# Editing an antibody against a Halobacteriovorax C-type lysozyme inhibitor domain

The target is a C-type lysozyme inhibitor domain-containing protein from an unclassified Halobacteriovorax, possibly just one domain of it.

Target sequence: MTLLLALVSSISISAREFNCNIKMNGEEVHNTSFKVSAGESIKFADSPSLKFYLKSMKDDKFELQAYDVEKASRTYAIGKVRESGDILNYTLWTRSALIESECLLK

Starting antibody Fv, with heavy (HC) and light (LC) chains each numbered sequentially: VH: QVQLQQSGAELVKPGASVKLSCTPSGFTITEHFIQWVKQRPEQGLEWIGRILPFNGYTKYDPKFQGKATITADTSSNTAYLQLSSLTSEDTAVYYCASTSIRKGLGRGFDYWGQGTTVTVSS VL: DIEMTQSPSSLGVSVGEKVTMSCKSSQNLLESSSGRNYLAWYQQKPGQSPKLLIYWASKRESGVPDRFTGTGSGTDFTLTISSVKAEDLAVYYCQQSRKTPYTFGAGTKLELK

This is the structural model for those sequences.
Amino acid sequence: MTLLLALVSSISISAREFNCNIKMNGEEVHNTSFKVSAGESIKFADSPSLKFYLKSMKDDKFELQAYDVEKASRTYAIGKVRESGDILNYTLWTRSALIESECLLK
Amino acid sequence: QVQLQQSGAELVKPGASVKLSCTPSGFTITEHFIQWVKQRPEQGLEWIGRILPFNGYTKYDPKFQGKATITADTSSNTAYLQLSSLTSEDTAVYYCASTSIRKGLGRGFDYWGQGTTVTVSS
Amino acid sequence: DIEMTQSPSSLGVSVGEKVTMSCKSSQNLLESSSGRNYLAWYQQKPGQSPKLLIYWASKRESGVPDRFTGTGSGTDFTLTISSVKAEDLAVYYCQQSRKTPYTFGAGTKLELK
């Protein structure tokens, strides 16, 4: 119950601001900006069929994930994003669509 | 070496249709967008549209809707441009070009065919 | 539609000269989610198909000599040839891929004098 005080005194992990898009068959269908704190997962796109998340992980790693509601499946890309201008890319090819997402660290 | 081989020159009459082909070597069309571009002698380059051959999805410039039909046959590794109801304004060189899906649409048209001349005359 | 305006329409230059040409778009080509300007430059020599020189406004395509430099962001872009060679005789086109329909500028014709 007292570990929380130590974390407050060593504020070394700040929220990071991202801009993310989603393209379907080459057409941009979503674009948004948001902040992600350490360990946080942000749902940055929400449709009936697909949900997209960006999750902050340890060691400057981030996970860009798509959740397919009908299939109850998750697909993801993981990479290090450290400096302003770094990009994390996600791509999924299916017989019905080409789905792409890019998240840029501001 | 990557090449996009286009079909030969066409001399056609007004009102006819023509179907042009574009066959890459050195890559599989299912890994690319295939783009079609029109060029007239005193006019620049005009984008007609593109196809994503993997799933057949197409996108056209609205001014070519009804004029142009873009298709692909993945078994023959070939994309096609069909032009219907030809008029003198359709006399041009037609290029196919490609954009790698892995590299993304913002990487430009990295490979171009040699062009096919279509001449519409009576 | 995004209009692409190139200037000048033609340039006469001597071998070894520095050449600069302009491309302006009617809309912002910078995509905030990627930090990229969706602007490409193509070279078309007489009787040949276009060849990609520059993508993302400033990145050279593989095999393109480093005398070709793209700069600019947003709506204003420049192609520079630092020391023109005789083989650079061509028309140069800019092209946006930010929004469909993709559009090209009218071109800048480079002529040796």

Every structure and outcome here comes from a computational prediction, not from an experiment.

## HC L105R

The starting antibody is the first template. Its HC L105, in CDR-H3, rests against G26 in a target loop, and this mutant replaces it with arginine.

The edit is predicted to make the antibody bind much worse. No reliable pose emerges, so the new contacts are unknown. Glycine exposes little but backbone, which leucine can cover; a long, charged side chain may be hard to accommodate there.

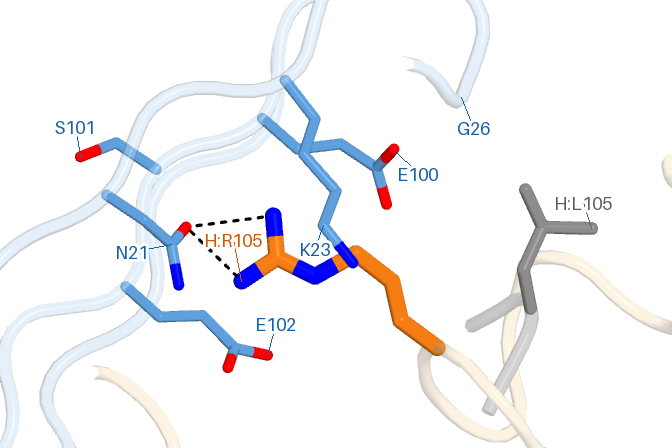
HC L105R near target G26, K23 and E102, with the old side chain gray, the new one orange and target residues blue. Only one of the repeated predictions is pictured each time, with dashes for its possible hydrogen bonds; the text goes by what most predictions agree on, which may be fewer bonds.

## HC R50S + HC K59Y

In CDR-H2, HC R50 hydrogen-bonds to the backbone of target N25 and forms a salt bridge with target E27. HC K59 also lies against E27.

The predicted effect of the pair is far weaker binding, and the model cannot place the mutant with confidence. Removing both positive charges beside an acidic residue is a plausible cause, though neither edit can be blamed individually.

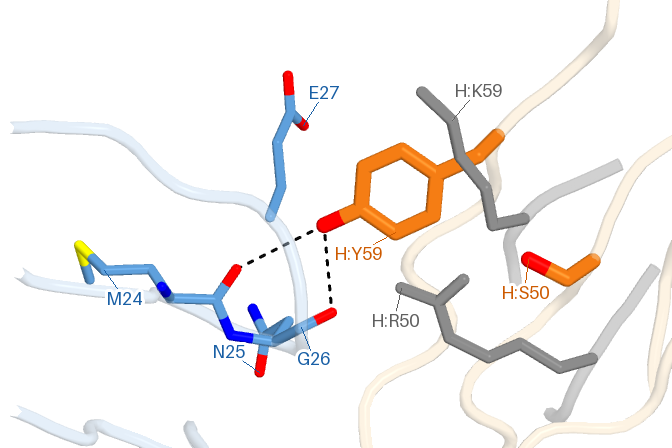
HC R50S + HC K59Y beside target N25, G26 and E27.

## HC I101L

HC I101, in CDR-H3, packs against target W93 and L98, a hydrophobic patch on the strands.

This mutant is predicted to fall far behind the template, with no dependable pose. Leucine matches isoleucine in size but branches one carbon farther from the backbone, so the patch may select for shape as well as hydrophobicity.

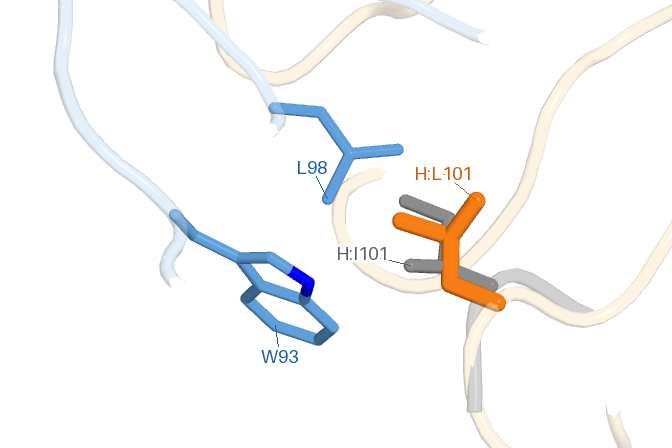
HC I101L with target W93 and L98.

## HC F33L

HC F33, in CDR-H1, contacts target N25 and L98.

Leucine here makes the predicted binding much worse and leaves the docking uncertain. The position stays hydrophobic but loses its broad, flat ring, which may be needed to fill the space against the target loop.

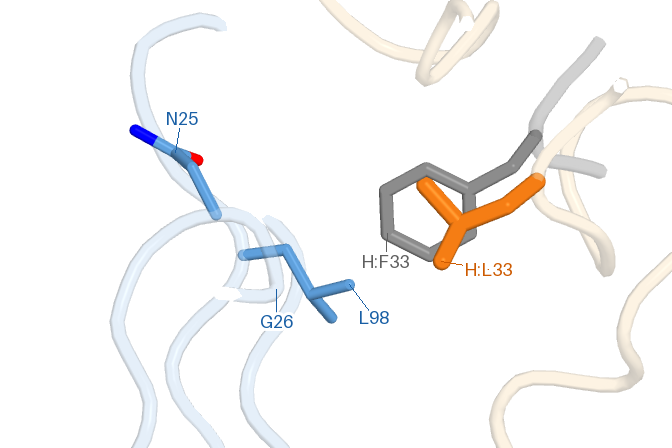
HC F33L with target N25, G26 and L98.

## LC S33N

LC S33, in CDR-L1, sits against the target strand from N19 to N21. Its backbone hydrogen-bonds to N19, and it also bonds to N21.

The predicted effect is weaker binding, and no trustworthy pose results. Asparagine can form hydrogen bonds too, but it probably needs more room than this close approach allows.

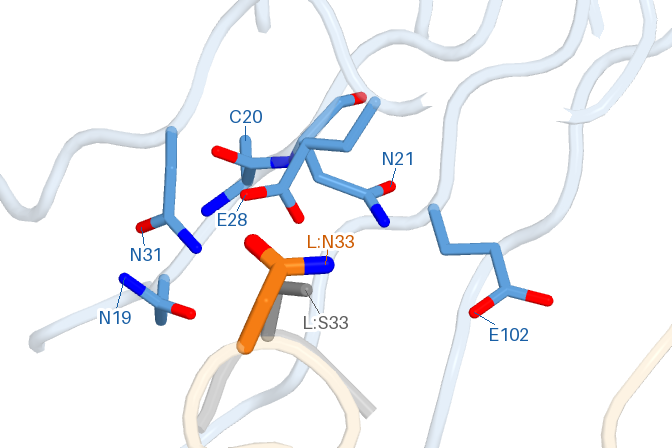
LC S33N beside target N19, C20 and N21.

## HC T30R

HC T30, in CDR-H1, only grazes target W93.

In the prediction, this mutant comes out far ahead and becomes the template. The arginine still only grazes W93, and the changes appear elsewhere. HC F54 trades target T94 for A97 and L98, while HC N55 gains a hydrogen bond to the backbone of target S96. HC R50 loses its bond to the target N25 backbone, and LC E31 its bond to target N21. CDR-H2 may be better seated, but the arginine's own contacts do not explain the gain.

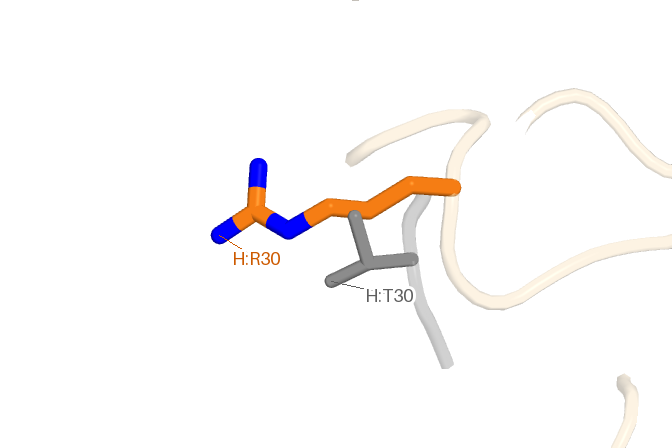
HC T30R, with no target residue near enough to be drawn.

## HC E31Q + HC F33I

In the new template, HC E31 leans on target W93 and HC F33 on target G26.

Together these edits are predicted to make binding much worse, and the complex has no convincing pose. As with HC F33L, losing the ring could be responsible, but the effect of neutralizing HC E31 cannot be separated from it.

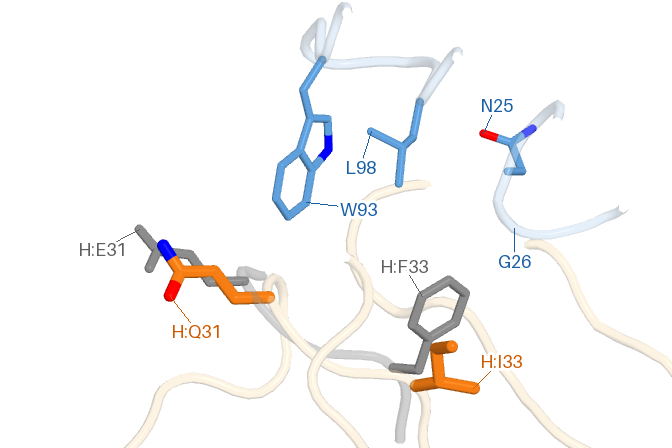
HC E31Q + HC F33I near target G26, W93 and L98.

## HC N55P + LC S33H

HC N55 links two target loops, hydrogen-bonding to N25 and the backbone of S96. LC S33 still bonds to target N19 and N21.

Binding is expected to become far weaker, and the model settles on no clear arrangement. Proline cannot donate hydrogen bonds and constrains the backbone, while histidine adds bulk where asparagine was already disfavored. Either could account for the loss.

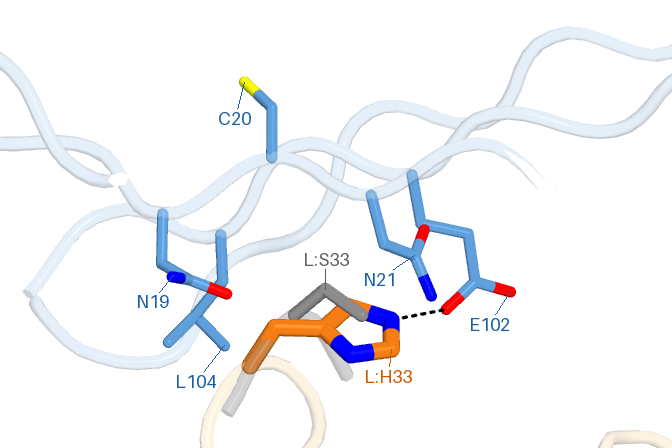
LC S33H beside target N19, C20 and N21.

## HC R50A + LC S33N

HC R50 now holds the target through its salt bridge with E27, and LC S33 lies along target N19 to N21.

The prediction puts this mutant far behind the template, again without a reliable pose. LC S33N was unfavorable alone on the earlier template, so the cost of removing the salt bridge is not isolated.

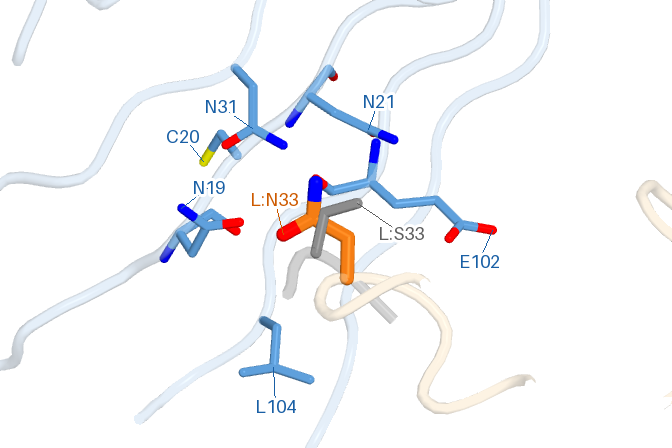
LC S33N near target N19, N21 and E102.

## HC K59R + LC Y38I

HC K59 packs against target E27 and, in this template, forms a salt bridge with it. LC Y38, in CDR-L1, hydrogen-bonds to target K23.

The pair is predicted to make the antibody bind better, and both edits join the template. HC R59 keeps the packing and the salt bridge, LC I38 has no persistent target contact, and HC R50 gains a hydrogen bond to the backbone of target G26. Arginine's flat guanidinium group may suit the E27 carboxylate, but the credit cannot be divided between the edits. The tyrosine's hydrogen bond appears dispensable in this combination.

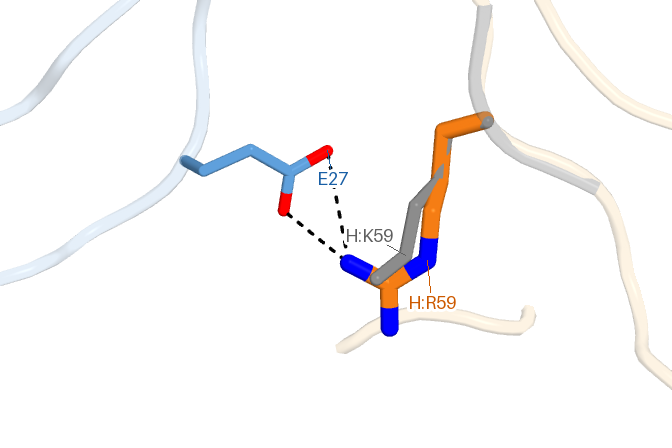
HC K59R with target E27.

## LC E31S + LC S32E

LC E31 forms a salt bridge with target K23 while sitting close to the like charges of target E28 and E102. LC S32 hydrogen-bonds to target N19.

The computed result is far weaker binding. LC S31 makes no lasting contact, and LC E32 merely brushes target N19, N31 and L104. The salt bridge from LC R36 to target E102 disappears, as does the bond from HC R50 to target G26. A glutamate one position along does not appear to replace the original.

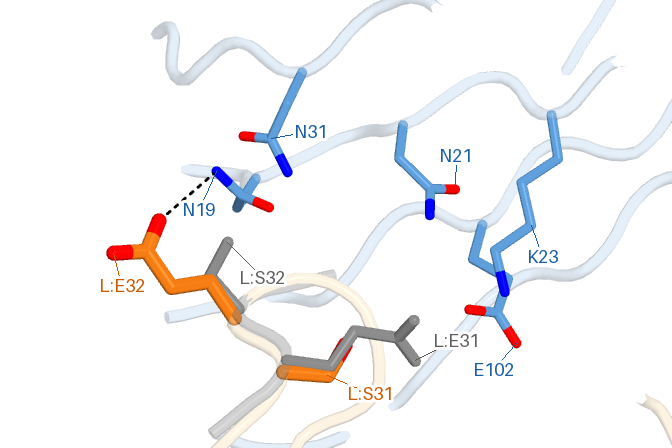
LC E31S + LC S32E near target N19, K23 and E102.

## HC F54W + HC R59H

HC F54 nestles among target W93, R95, A97 and L98, and HC R59 pairs with target E27.

This mutant is expected to trail the template by a wide margin. HC W54 hydrogen-bonds to the backbone of target T94 and packs on T94 and R95, but leaves W93, A97 and L98. HC H59 keeps a hydrogen bond to E27 without the salt bridge. HC F33 and HC L52 pick up target L98. The larger ring may fit poorly, and mostly neutral histidine may be a poorer partner for glutamate; either could contribute.

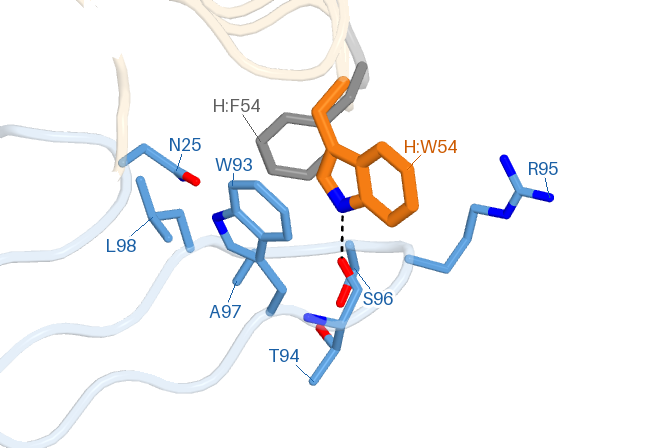
HC F54W among target W93, T94, R95, A97 and L98.

## LC S32R + LC S33Y

Both serines hydrogen-bond to target N19, LC S33 through its backbone. LC S33 also bonds to target N21.

These edits make the modelled binding much worse, with no credible pose. Two large side chains probably crowd the strand, consistent with the other enlargements of LC S33.

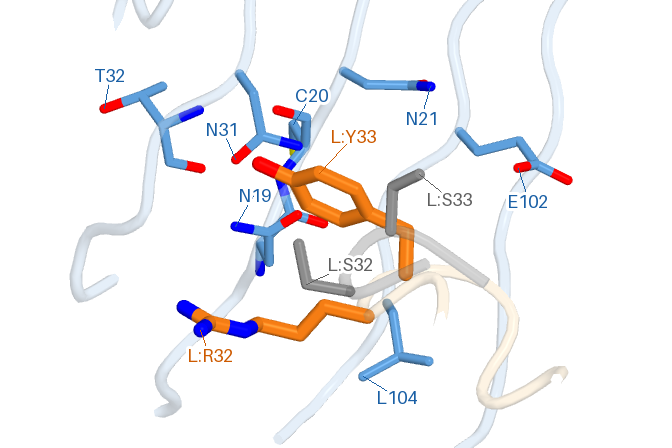
LC S32R + LC S33Y, overlaid on the template's pose, near target N19, C20 and N21.

## HC R30I + LC S34T

Both old residues are peripheral: HC R30 grazes target W93, and LC S34 grazes target I87, E102 and L104.

The predicted effect is far weaker binding. HC I30 remains marginal, while LC T34 packs against I87 and E102. HC F33 and HC L52 gain target L98, but HC R50 loses its bond to target G26, and HC F54 shifts from target R95 and A97 to T94. That partly reverses the shift seen with HC T30R, hinting that the arginine matters indirectly, although the threonine could also be responsible.

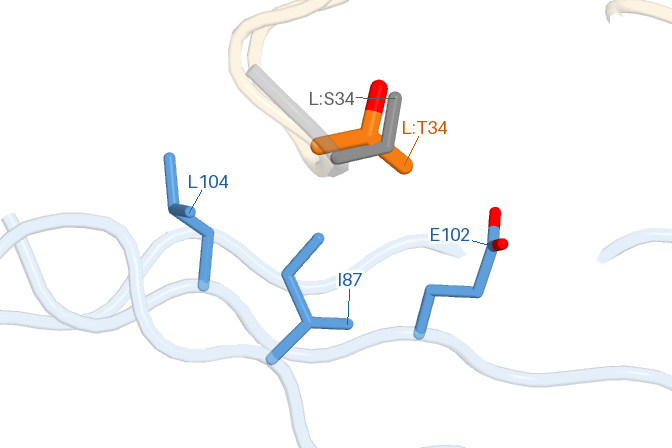
LC S34T with target I87, E102 and L104.

## LC E31S

Here the LC E31 salt bridge to target K23 is removed with no accompanying edit, along with the charge close to target E28 and E102.

The mutant is predicted to finish far behind the template. The serine has no stable contact. HC F33 gains target L98, but the salt bridges from LC R36 to target E102 and from LC R98 to target E28 both vanish. The glutamate probably organizes a network of charges worth more than the nearby repulsion costs. This edit alone could explain the earlier result with LC S32E.

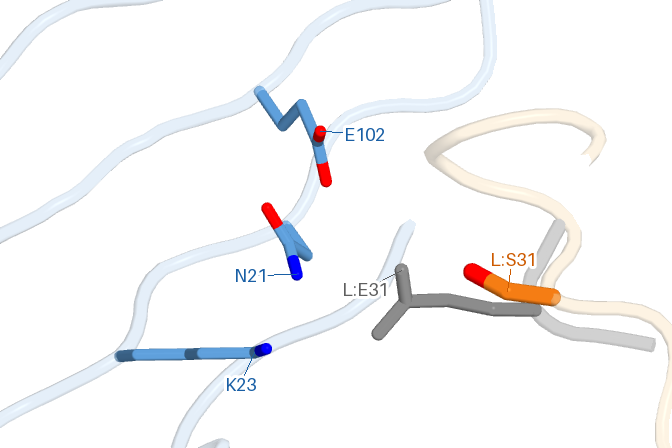
LC E31S near target N21, K23 and E102.

## HC R30P + LC S32P

HC R30 lies at the edge of target W93, and LC S32 hydrogen-bonds to target N19.

With both prolines, binding is computed to be much worse. HC P30 still only skims W93, and LC P32 touches N19 without the hydrogen bond. HC N55 loses its hold on target S96, though HC F33 and HC L52 gain target L98. The missing hydrogen bonds or the stiffened loops may be responsible.

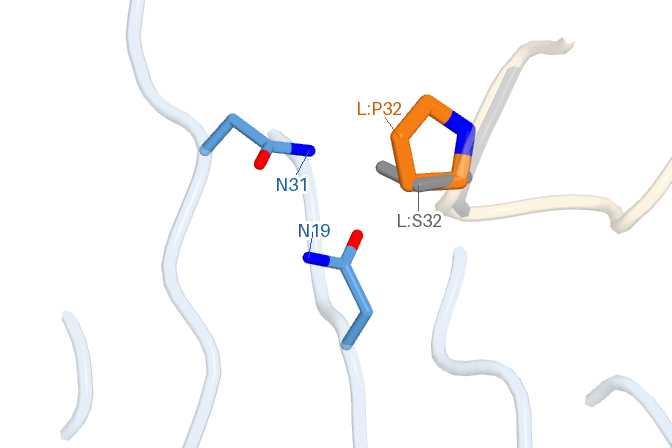
LC S32P with target N19 and N31.

## The final design

The best design carries HC T30R + HC K59R + LC Y38I. It is predicted to bind far better than the starting antibody, and its interface is modelled with confidence.

Final sequence: VH: QVQLQQSGAELVKPGASVKLSCTPSGFTIREHFIQWVKQRPEQGLEWIGRILPFNGYTRYDPKFQGKATITADTSSNTAYLQLSSLTSEDTAVYYCASTSIRKGLGRGFDYWGQGTTVTVSS VL: DIEMTQSPSSLGVSVGEKVTMSCKSSQNLLESSSGRNILAWYQQKPGQSPKLLIYWASKRESGVPDRFTGTGSGTDFTLTISSVKAEDLAVYYCQQSRKTPYTFGAGTKLELK

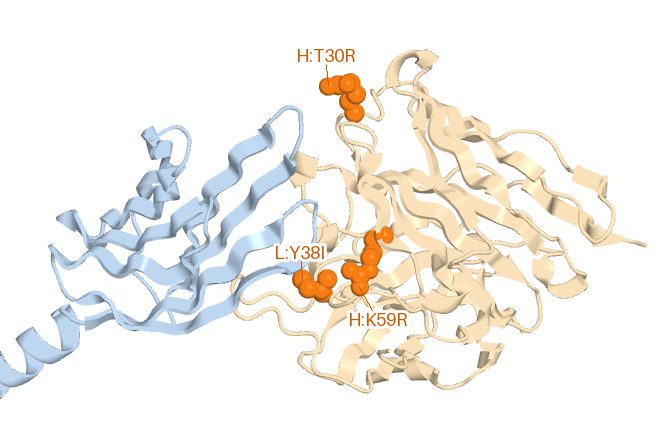
The final complex, with the target pale blue, the antibody pale orange and the side chains that differ from the start as orange spheres.

## What this target wants

Around target W93 and L98, the predictions favor specific hydrophobic shapes: isoleucine at HC 101 and, on evidence from a paired edit, phenylalanine at HC 54. The target's N25 and G26 loop favors an aromatic ring at HC 33 and leucine over arginine at HC 105. The asparagine at HC 55 connects that loop to target S96.

Charge pairing carries much of the rest. The favored design meets target E27 with arginines at HC 50 and HC 59. It meets target K23 with LC E31, which seems to help LC R36 and LC R98 reach target E102 and E28. Along target N19 to N21, small hydrogen-bonding serines are preferred at LC 32 and especially LC 33. Arginine is favored at HC 30, although it makes little direct contact.

The predictions argue against enlarging those serines, removing the paired charges, or treating hydrophobic residues as interchangeable. They also give no reason to chase extra packing on target L98, which appears in several mutants expected to bind far worse.